A leucine stands out among the mostly polar helical residues at this site on a Flavobacterium endonuclease. The binder was a 90-residue minibinder. All structures and binding effects here came from model predictions, and none should be taken as an experimental finding.

Target sequence: MKMENTNYIIYKAQNIITGECYIGATTKSIEERKQDHLQKANSGSSQKFHDAITTSGAGNFVWEQLDTASNPNELAEKETKYIYDFKAQEEGYNSDCGGGFQKLVYQYNENGILIETYNNLTEIKETLGIDKQRISSACLNSKMYDGFFWSYRQLEKIIPKTDFRLKAVNQYSLNQEFIENFKSASEASRKTGISKSCITKCCRNERKSSGGYIWNYL

Starting binder: NIEDLLNYDFEQFEPSDEFENFAANQIEILRAETEDAADDVAEYKAMIEITKKKIRESKDPNMKKLLLYTLAILKVLLAEEEAEEAEEAQ

The two are predicted to dock like this:
């Protein structure tokens, strides 16, 4: 039997009467997830969204896919983002801000090569004795900790934010012609007036260009 | 005073994975909202101010705790970035 691809889907169910919405994340089809919600509402669930389905009528909800994700960590990040953007907790039917999915943690050696994947921060604490906050901070800043790089994202190769071997930044024209080398993103920012954050995001492939230039680490 | 409340110390609180995961997701959202900040120090400062506002406006005690933890993480990130920038300026 061939394994089917796991779909990580972010969806919105919007009440056309009130304009209020529910943001959900699922590995099922939206139709399957919709039927789950309708069944729970019909069997007397007291969840805010299910009450709204009963009160406003199921036919008054529009269901649409908002996004997809390639893994559970991305799904959790997107769920929280969409709940926030649509104010689905404050003004809609979500009971919390989402993002309660367990996050995988990826460990890379000093050369940026993936060497281990952990199911959660607790596993790292129990296995390596490293405080969760230290690992989480390293993930958030893409910095070395305890001789390794740590990330919530599975990347082909991690690109450190502040590694002395990667401090130098090259500036290119939009035609990809070399313009100048700077010893650091901070130096590039000072000399060009372009945001350091925007320069480093370009170097990390999170942004295509900044200030009319292309930026890469060496 | 308000600054004392917003400087809540989590040293006696051992965070669960839920607190760390929430902080990571919130910070990722905040990065998108502050992407055009002048530098990383300015970006973290903006994230801190947004988070403080959310704490003041929240009516949910559990959400307040999660946001207070997020704020503590942001302050650590800011301090690390300020130290790095000071070192680079040498």
């Amino acid at each position: 039997m061939k394994m089917e691809n796991t779909n990580y889907i972010i969806y919105k169910a919007q009440n056309i009467i009130t304009g209020e919405c529910y943001i959900g994340a699922t590995t099922k089809s939206i139709e399957e997830r919709k039927q789950d919600h309708l069944q729970k509402a019909n069997s007397g669930s007291s969840q805010k969204f299910h009450d709204a389905i009963t009160t406003s009528g199921a036919g008054n909800f529009v269901w649409e896919q908002l996004d997809t994700a390639s893994n559970p960590n991305e799904l959790a990040e997107k769920e929280t983002k969409y709940i926030y953007d649509f104010k689905a907790q404050e003004e809609g039917y979500n009971s919390d801000c989402g993002g309660g999915f367990q996050k995988l943690v990826y460990q890379y050696n000093e050369n940026g090569i993936l060497i281990e994947t952990y199911n959660n921060l607790t596993e790292i604490k129990e296995t390596l004795g490293i405080d969760k906050q230290r690992i989480s901070s390293a993930c958030l800043n893409s910095k070395m900790y305890d001789g390794f790089f740590w990330s919530y994202r599975q990347l082909e190769k991690i690109i450190p934010k502040t590694d002395f071997r990667l401090k130098a930044v090259n500036q290119y024209s939009l035609n990809q012609e070399f313009i100048e080398n700077f010893k650091s993103a901070s130096e590039a920012s000072r000399k060009t007036g372009i945001s350091k954050s925007c320069i480093t995001k370009c170097c990390r492939n999170e942004r295509k260009s900044s200030g009319g230039y292309i930026w890469n680490y060496l | 005073n308000i600054e004392d409340l917003l400087n809540y110390d989590f040293e006696q609180f051992e965070p669960s994975d839920e607190f760390e995961n929430f902080a990571a997701n919130q910070i990722e959202i905040l990065r998108a909202e502050t992407e055009d900040a002048a530098d990383d120090v300015a970006e973290y400062k903006a994230m801190i101010e947004i988070t403080k506002k959310k704490i003041r406006e929240s009516k949910d005690p559990n959400m307040k705790k999660l946001l207070l933890y997020t704020l503590a993480i942001l302050k650590v990130l800011l301090a690390e970035e300020e130290a790095e920038e000071a070192e680079e300026a040498q």

At the start, the binder's second helix supplied much of the interface, including contacts from I27 and R31 to that leucine, target L140. Each candidate was made from, and compared with, the best design so far.

In our computational screen, D17Q was predicted to weaken binding greatly. On the second helix, D17 had hydrogen-bonded to target T122 and formed a salt bridge with target K132. Glutamine is longer and uncharged, so it probably could not keep that arrangement. The candidate had no reliable pose.

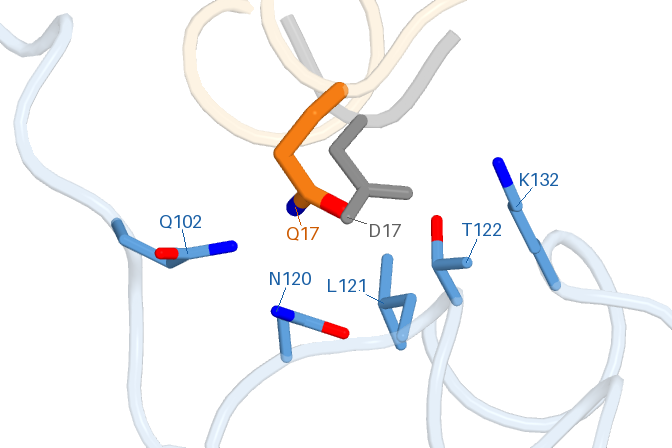
D17Q overlaid on the earlier pose near target T122 and K132, with the old side chain gray, the new one orange and target residues blue. Here and below, any dashes link polar atoms that lie close in one sampled model; a bond that most other predictions lack is treated as absent in the text.

With E20I, N21E and E43R, the binder was expected to bind less tightly. E20 had rested against target L121, K132 and Q133 and hydrogen-bonded to S136. N21 had touched target K103, and E43, on the third helix, had paired with target K201. No dependable pose emerged, and the substitutions' effects could not be separated.

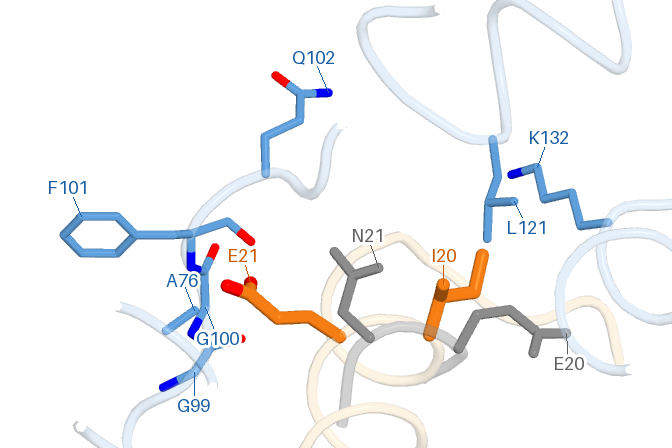
E20I and N21E overlaid on the earlier pose near target F101, L121 and K132.

As a result of R31D, A38Q and E88N, predicted affinity fell sharply. R31 had hydrogen-bonded to the backbone of target L140, loop residue A38 had grazed target S195, and E88 had paired with target K196. Aspartate lacks arginine's reach and hydrogen-bond donors, which offered one possible explanation, though the candidate could not be placed with confidence.

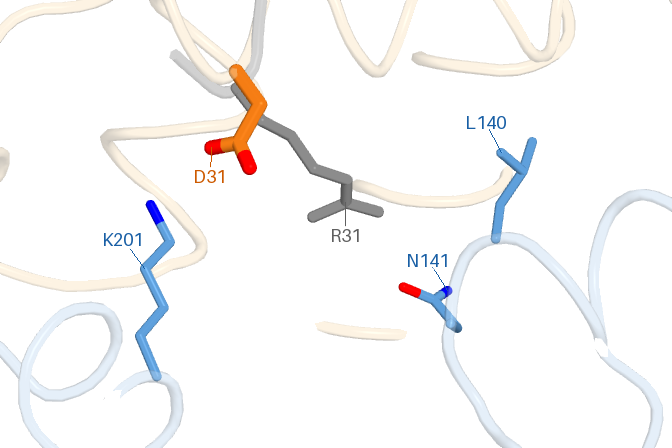
R31D overlaid on the earlier pose near target L140 and N141.

Scored F10Q. Verdict: a predicted gain. F10, on the first helix, had no lasting target contact, whereas glutamine brushed target Q47 and S95 in a shifted pose. Such light contacts did not clearly explain the gain. This became the best design so far.

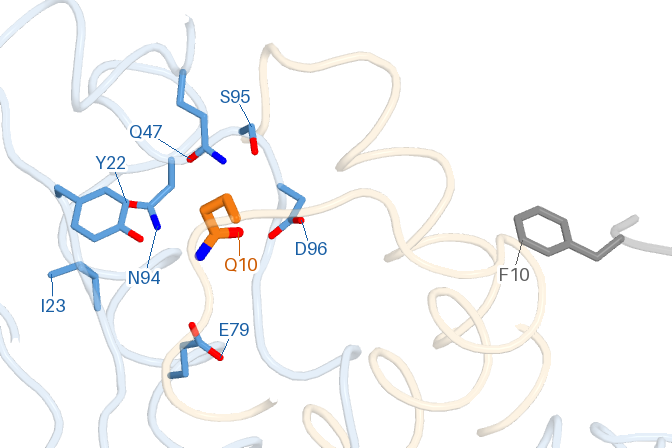
F10Q near target Q47 and S95, with the old binder overlaid on the new pose.

Once N7G, E20I and N21D were in the sequence, computed affinity was much lower. N7 had hydrogen-bonded to target T26, T27 and R33, E20 had lain against target L121 and Q133, and N21 had bonded to the backbone of target G100. Neither glycine nor aspartate has asparagine's donor amide, but without a trustworthy pose the cause stayed open.

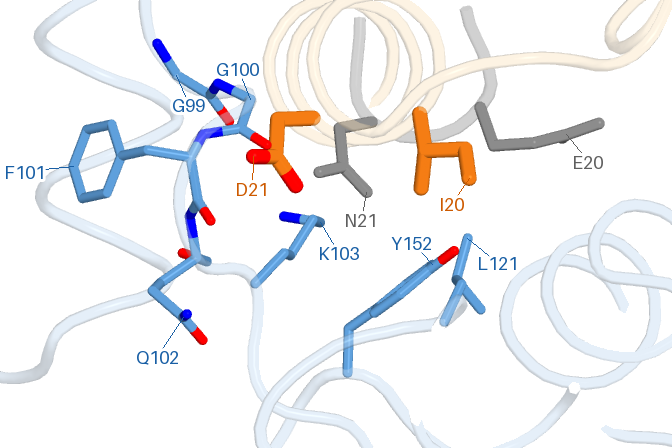
E20I and N21D overlaid on the earlier pose near target G100, K103 and L121.

D17W, E18F and E35Q together were predicted to weaken binding severely. D17 had engaged target T122 and K132, while E18 had only skimmed target C97, and E35 target R207 and S209. No reliable pose remained. Losing the aspartate might have sufficed, although the added aromatic bulk could also have interfered.

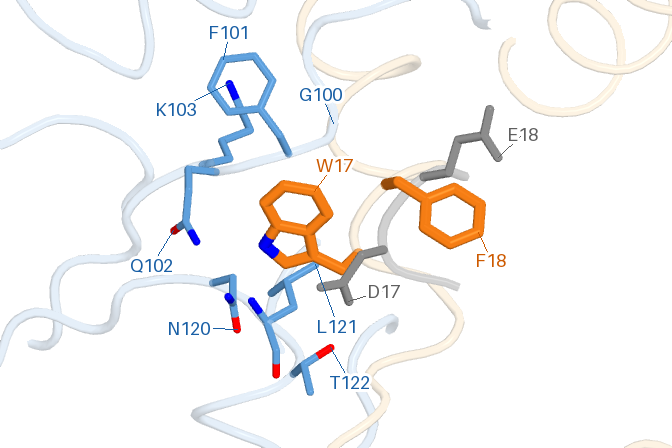
D17W and E18F overlaid on the earlier pose near target F101, L121 and T122.

With I29L, the binder was expected to bind about as tightly. Isoleucine had leaned on target K81, and leucine reached both K81 and E77 as the pose moved. Either shape seemed to suit the hydrocarbon stems of these charged residues. I29 was kept.

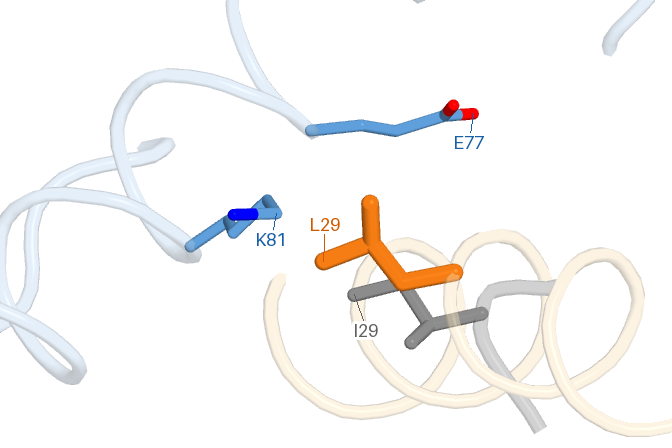
I29L beside target E77 and K81.

As a result of E11R, E14R and E20R, modelled affinity dropped steeply. E11 had lightly touched target D96, E14 had grazed target T122 and K132, and E20 had sat against target L121 and Q133. Added positive charge near K132 might have been repulsive, but there was no credible pose to check.

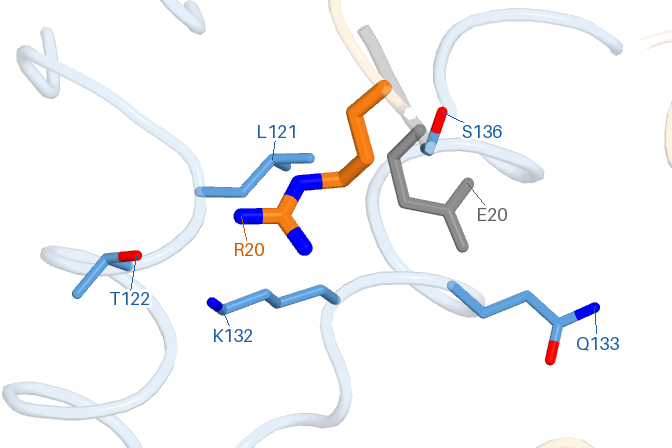
E20R overlaid on the earlier pose near target L121, K132 and Q133.

Scored D17Q, E28P and E80Q. Verdict: a large predicted loss, with no dependable pose. D17 had held target T122 and K132, E28 had paired with target R153 while lying near the like-charged E77, and E80 had hydrogen-bonded to target N141. D17Q had already been damaging alone, and proline could also have disrupted the second helix.

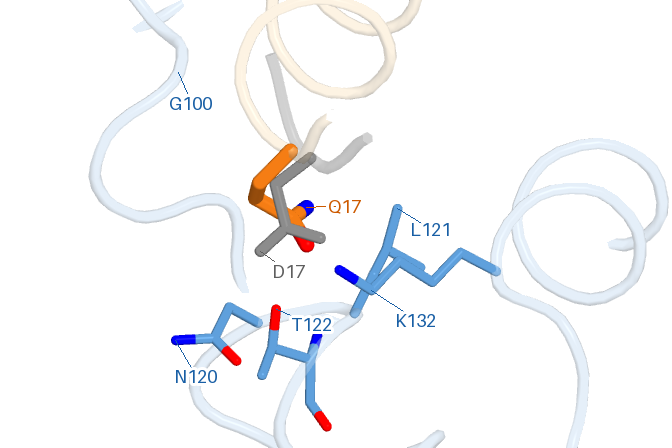
D17Q overlaid on the earlier pose near target L121, T122 and K132.

Once I73E was in the sequence, predicted affinity was far lower. On the fourth helix, I73 had just reached target Q133 and L140. Glutamate settled against Q133, but the pose shifted, and binder S58 and D60 lost target E90. A charge at this hydrophobic position may have disturbed the binder's own packing.

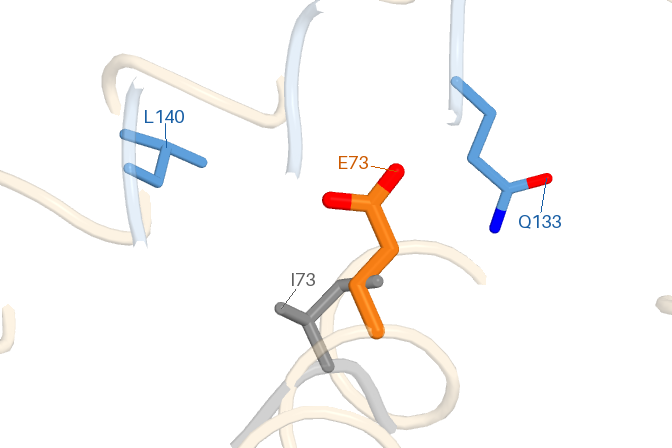
I73E beside target Q133 and L140.

In the screen, E81A was predicted to leave binding essentially unchanged. In the best design so far, this fourth-helix glutamate had no persistent target contact, and alanine made none either, although the pose moved. Apparently there was little to lose. E81 stayed.

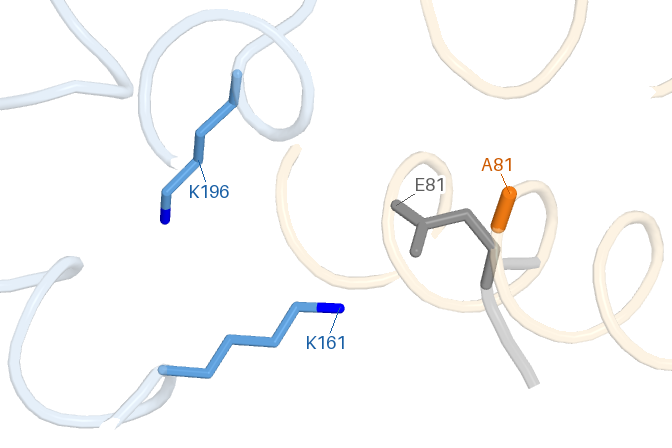
E81A with target K161 and K196.

With E43Q, the binder was expected to bind roughly as tightly as before. The glutamate's faint contact with target R207 disappeared, and binder L66 left target C97 as the pose shifted. The negative charge seemed dispensable here, but the substitution was not adopted.

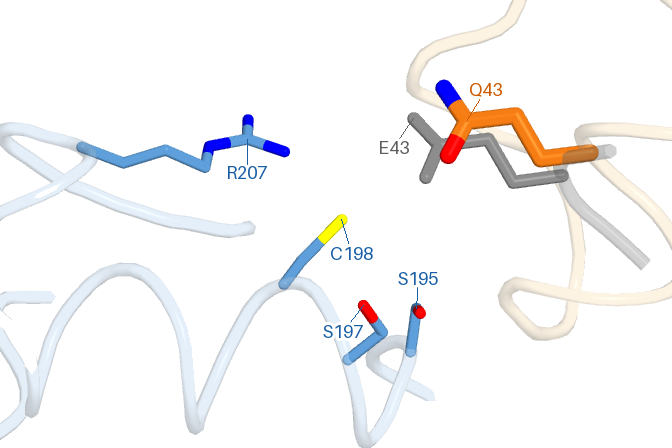
E43Q with target S197 and R207.

As a result of E20I, computed affinity rose substantially. Glutamate had rested on target L121 and Q133, whereas isoleucine lay against K132 and Q133. The pose adjusted, bringing binder N25 onto target T80, E28 onto target L140 and Y69 onto target Q133. A compact hydrophobic side chain probably suited the stems of K132 and Q133 and was cheaper to bury than a carboxylate. The earlier losses involving E20I therefore likely came from its companion substitutions. This became the best design so far.

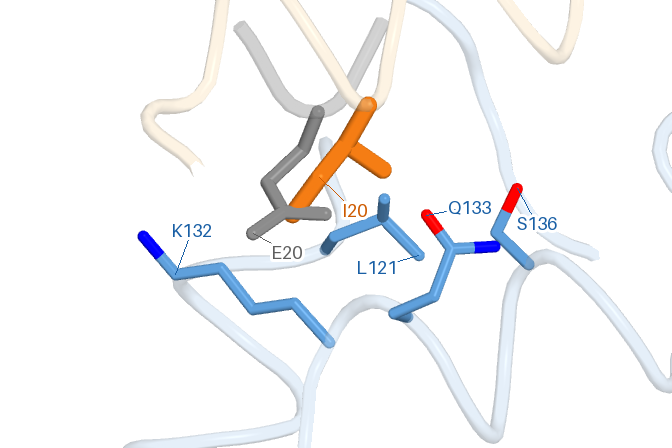
E20I among target L121, K132, Q133 and S136.

Scored N62K. Verdict: neutral in the prediction. On the fourth helix, both asparagine and lysine only grazed target Q89, although neighbouring binder M63 gained contact with target E90. The position seemed too peripheral to matter much, and this candidate was set aside.

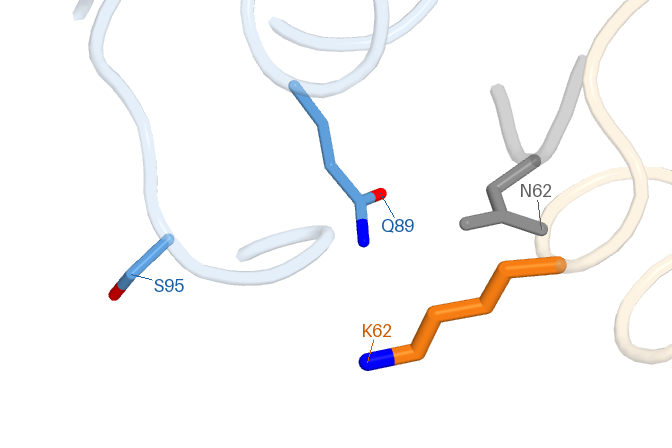
N62K near target Q89 and S95.

Once E28M, E43R and N62K were in the sequence, predicted affinity was higher. Methionine gave up the salt bridge to target R153, but kept contact with target E77 and L140, added Y152 and removed the like-charge pairing with E77. Neither R43 nor K62 held a steady target contact. E28M was thus the likeliest contributor, though it was never tested alone. All three substitutions entered the best design so far.

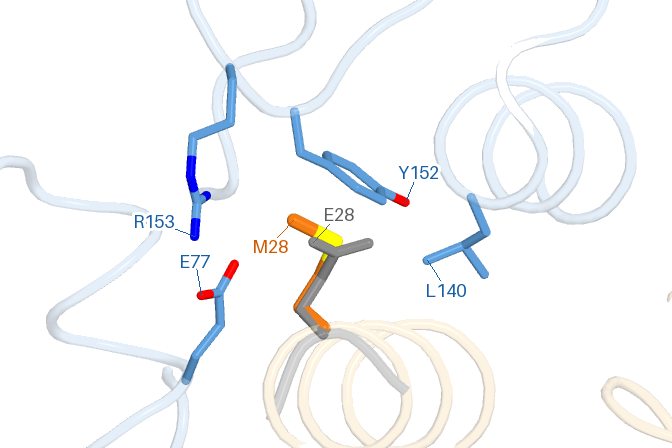
E28M among target E77, L140, Y152 and R153, with the old binder overlaid on the new pose.

L77N was predicted to weaken binding markedly. This fourth-helix leucine had packed against target N141, and with asparagine the binder had no reliable pose. The smaller, polar side chain may have undermined both that contact and the packing between the binder's helices.

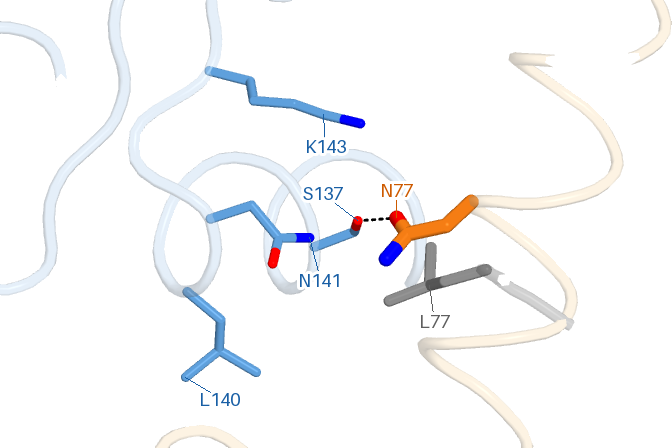
L77N overlaid on the earlier pose near target L140 and N141.

With E81L, the binder was expected to bind far less tightly. By now E81 formed a salt bridge with target K143, and leucine made no lasting contact. The pose shifted, separating binder I20 from target Q133, I29 from target K78 and E33 from target K81. Alanine had been tolerated when this bridge was absent, so the glutamate's value probably depended on the pose, though leucine's bulk might also have mattered.

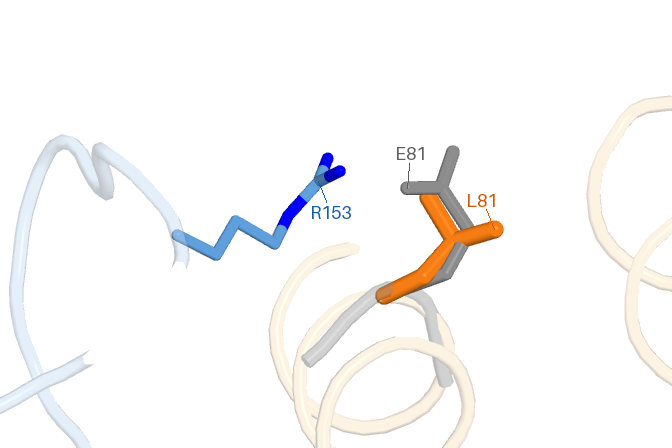
E81L shown with target R153, with the old binder overlaid on the new pose.

The best design overall carried F10Q, E20I, E28M, E43R and N62K. It was predicted to bind far better than the start, with a confidently modelled interface.

Final binder: NIEDLLNYDQEQFEPSDEFINFAANQIMILRAETEDAADDVARYKAMIEITKKKIRESKDPKMKKLLLYTLAILKVLLAEEEAEEAEEAQ

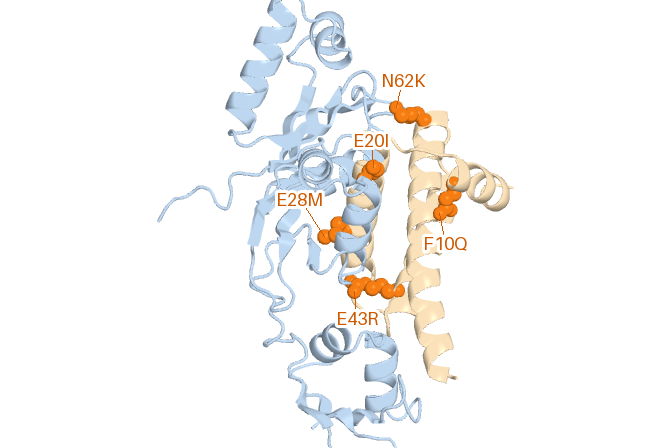
The final complex, with the target pale blue, the binder pale orange and side chains that differ from the start as orange spheres.

For this target, the predictions favored an interface carried by the binder's second helix, with aspartate at position 17 to pair with target K132 and isoleucine at 20 against target K132 and Q133. Less certainly, they favored methionine at 28, between target E77, L140 and Y152. Isoleucine or leucine served at 29, beside target K81. N21 and R31 were retained, though only ever changed alongside other residues. On the fourth helix, the predictions favored hydrophobic I73 and L77 facing target Q133 and N141, and glutamate at 81 when it could reach target K143. Glutamine was preferred to phenylalanine at 10, while 43 and 62 were tolerant. The changes to avoid were replacing D17, making 73 or 77 polar, putting leucine at 81 and, tentatively, adding several arginines around positions 11 to 20.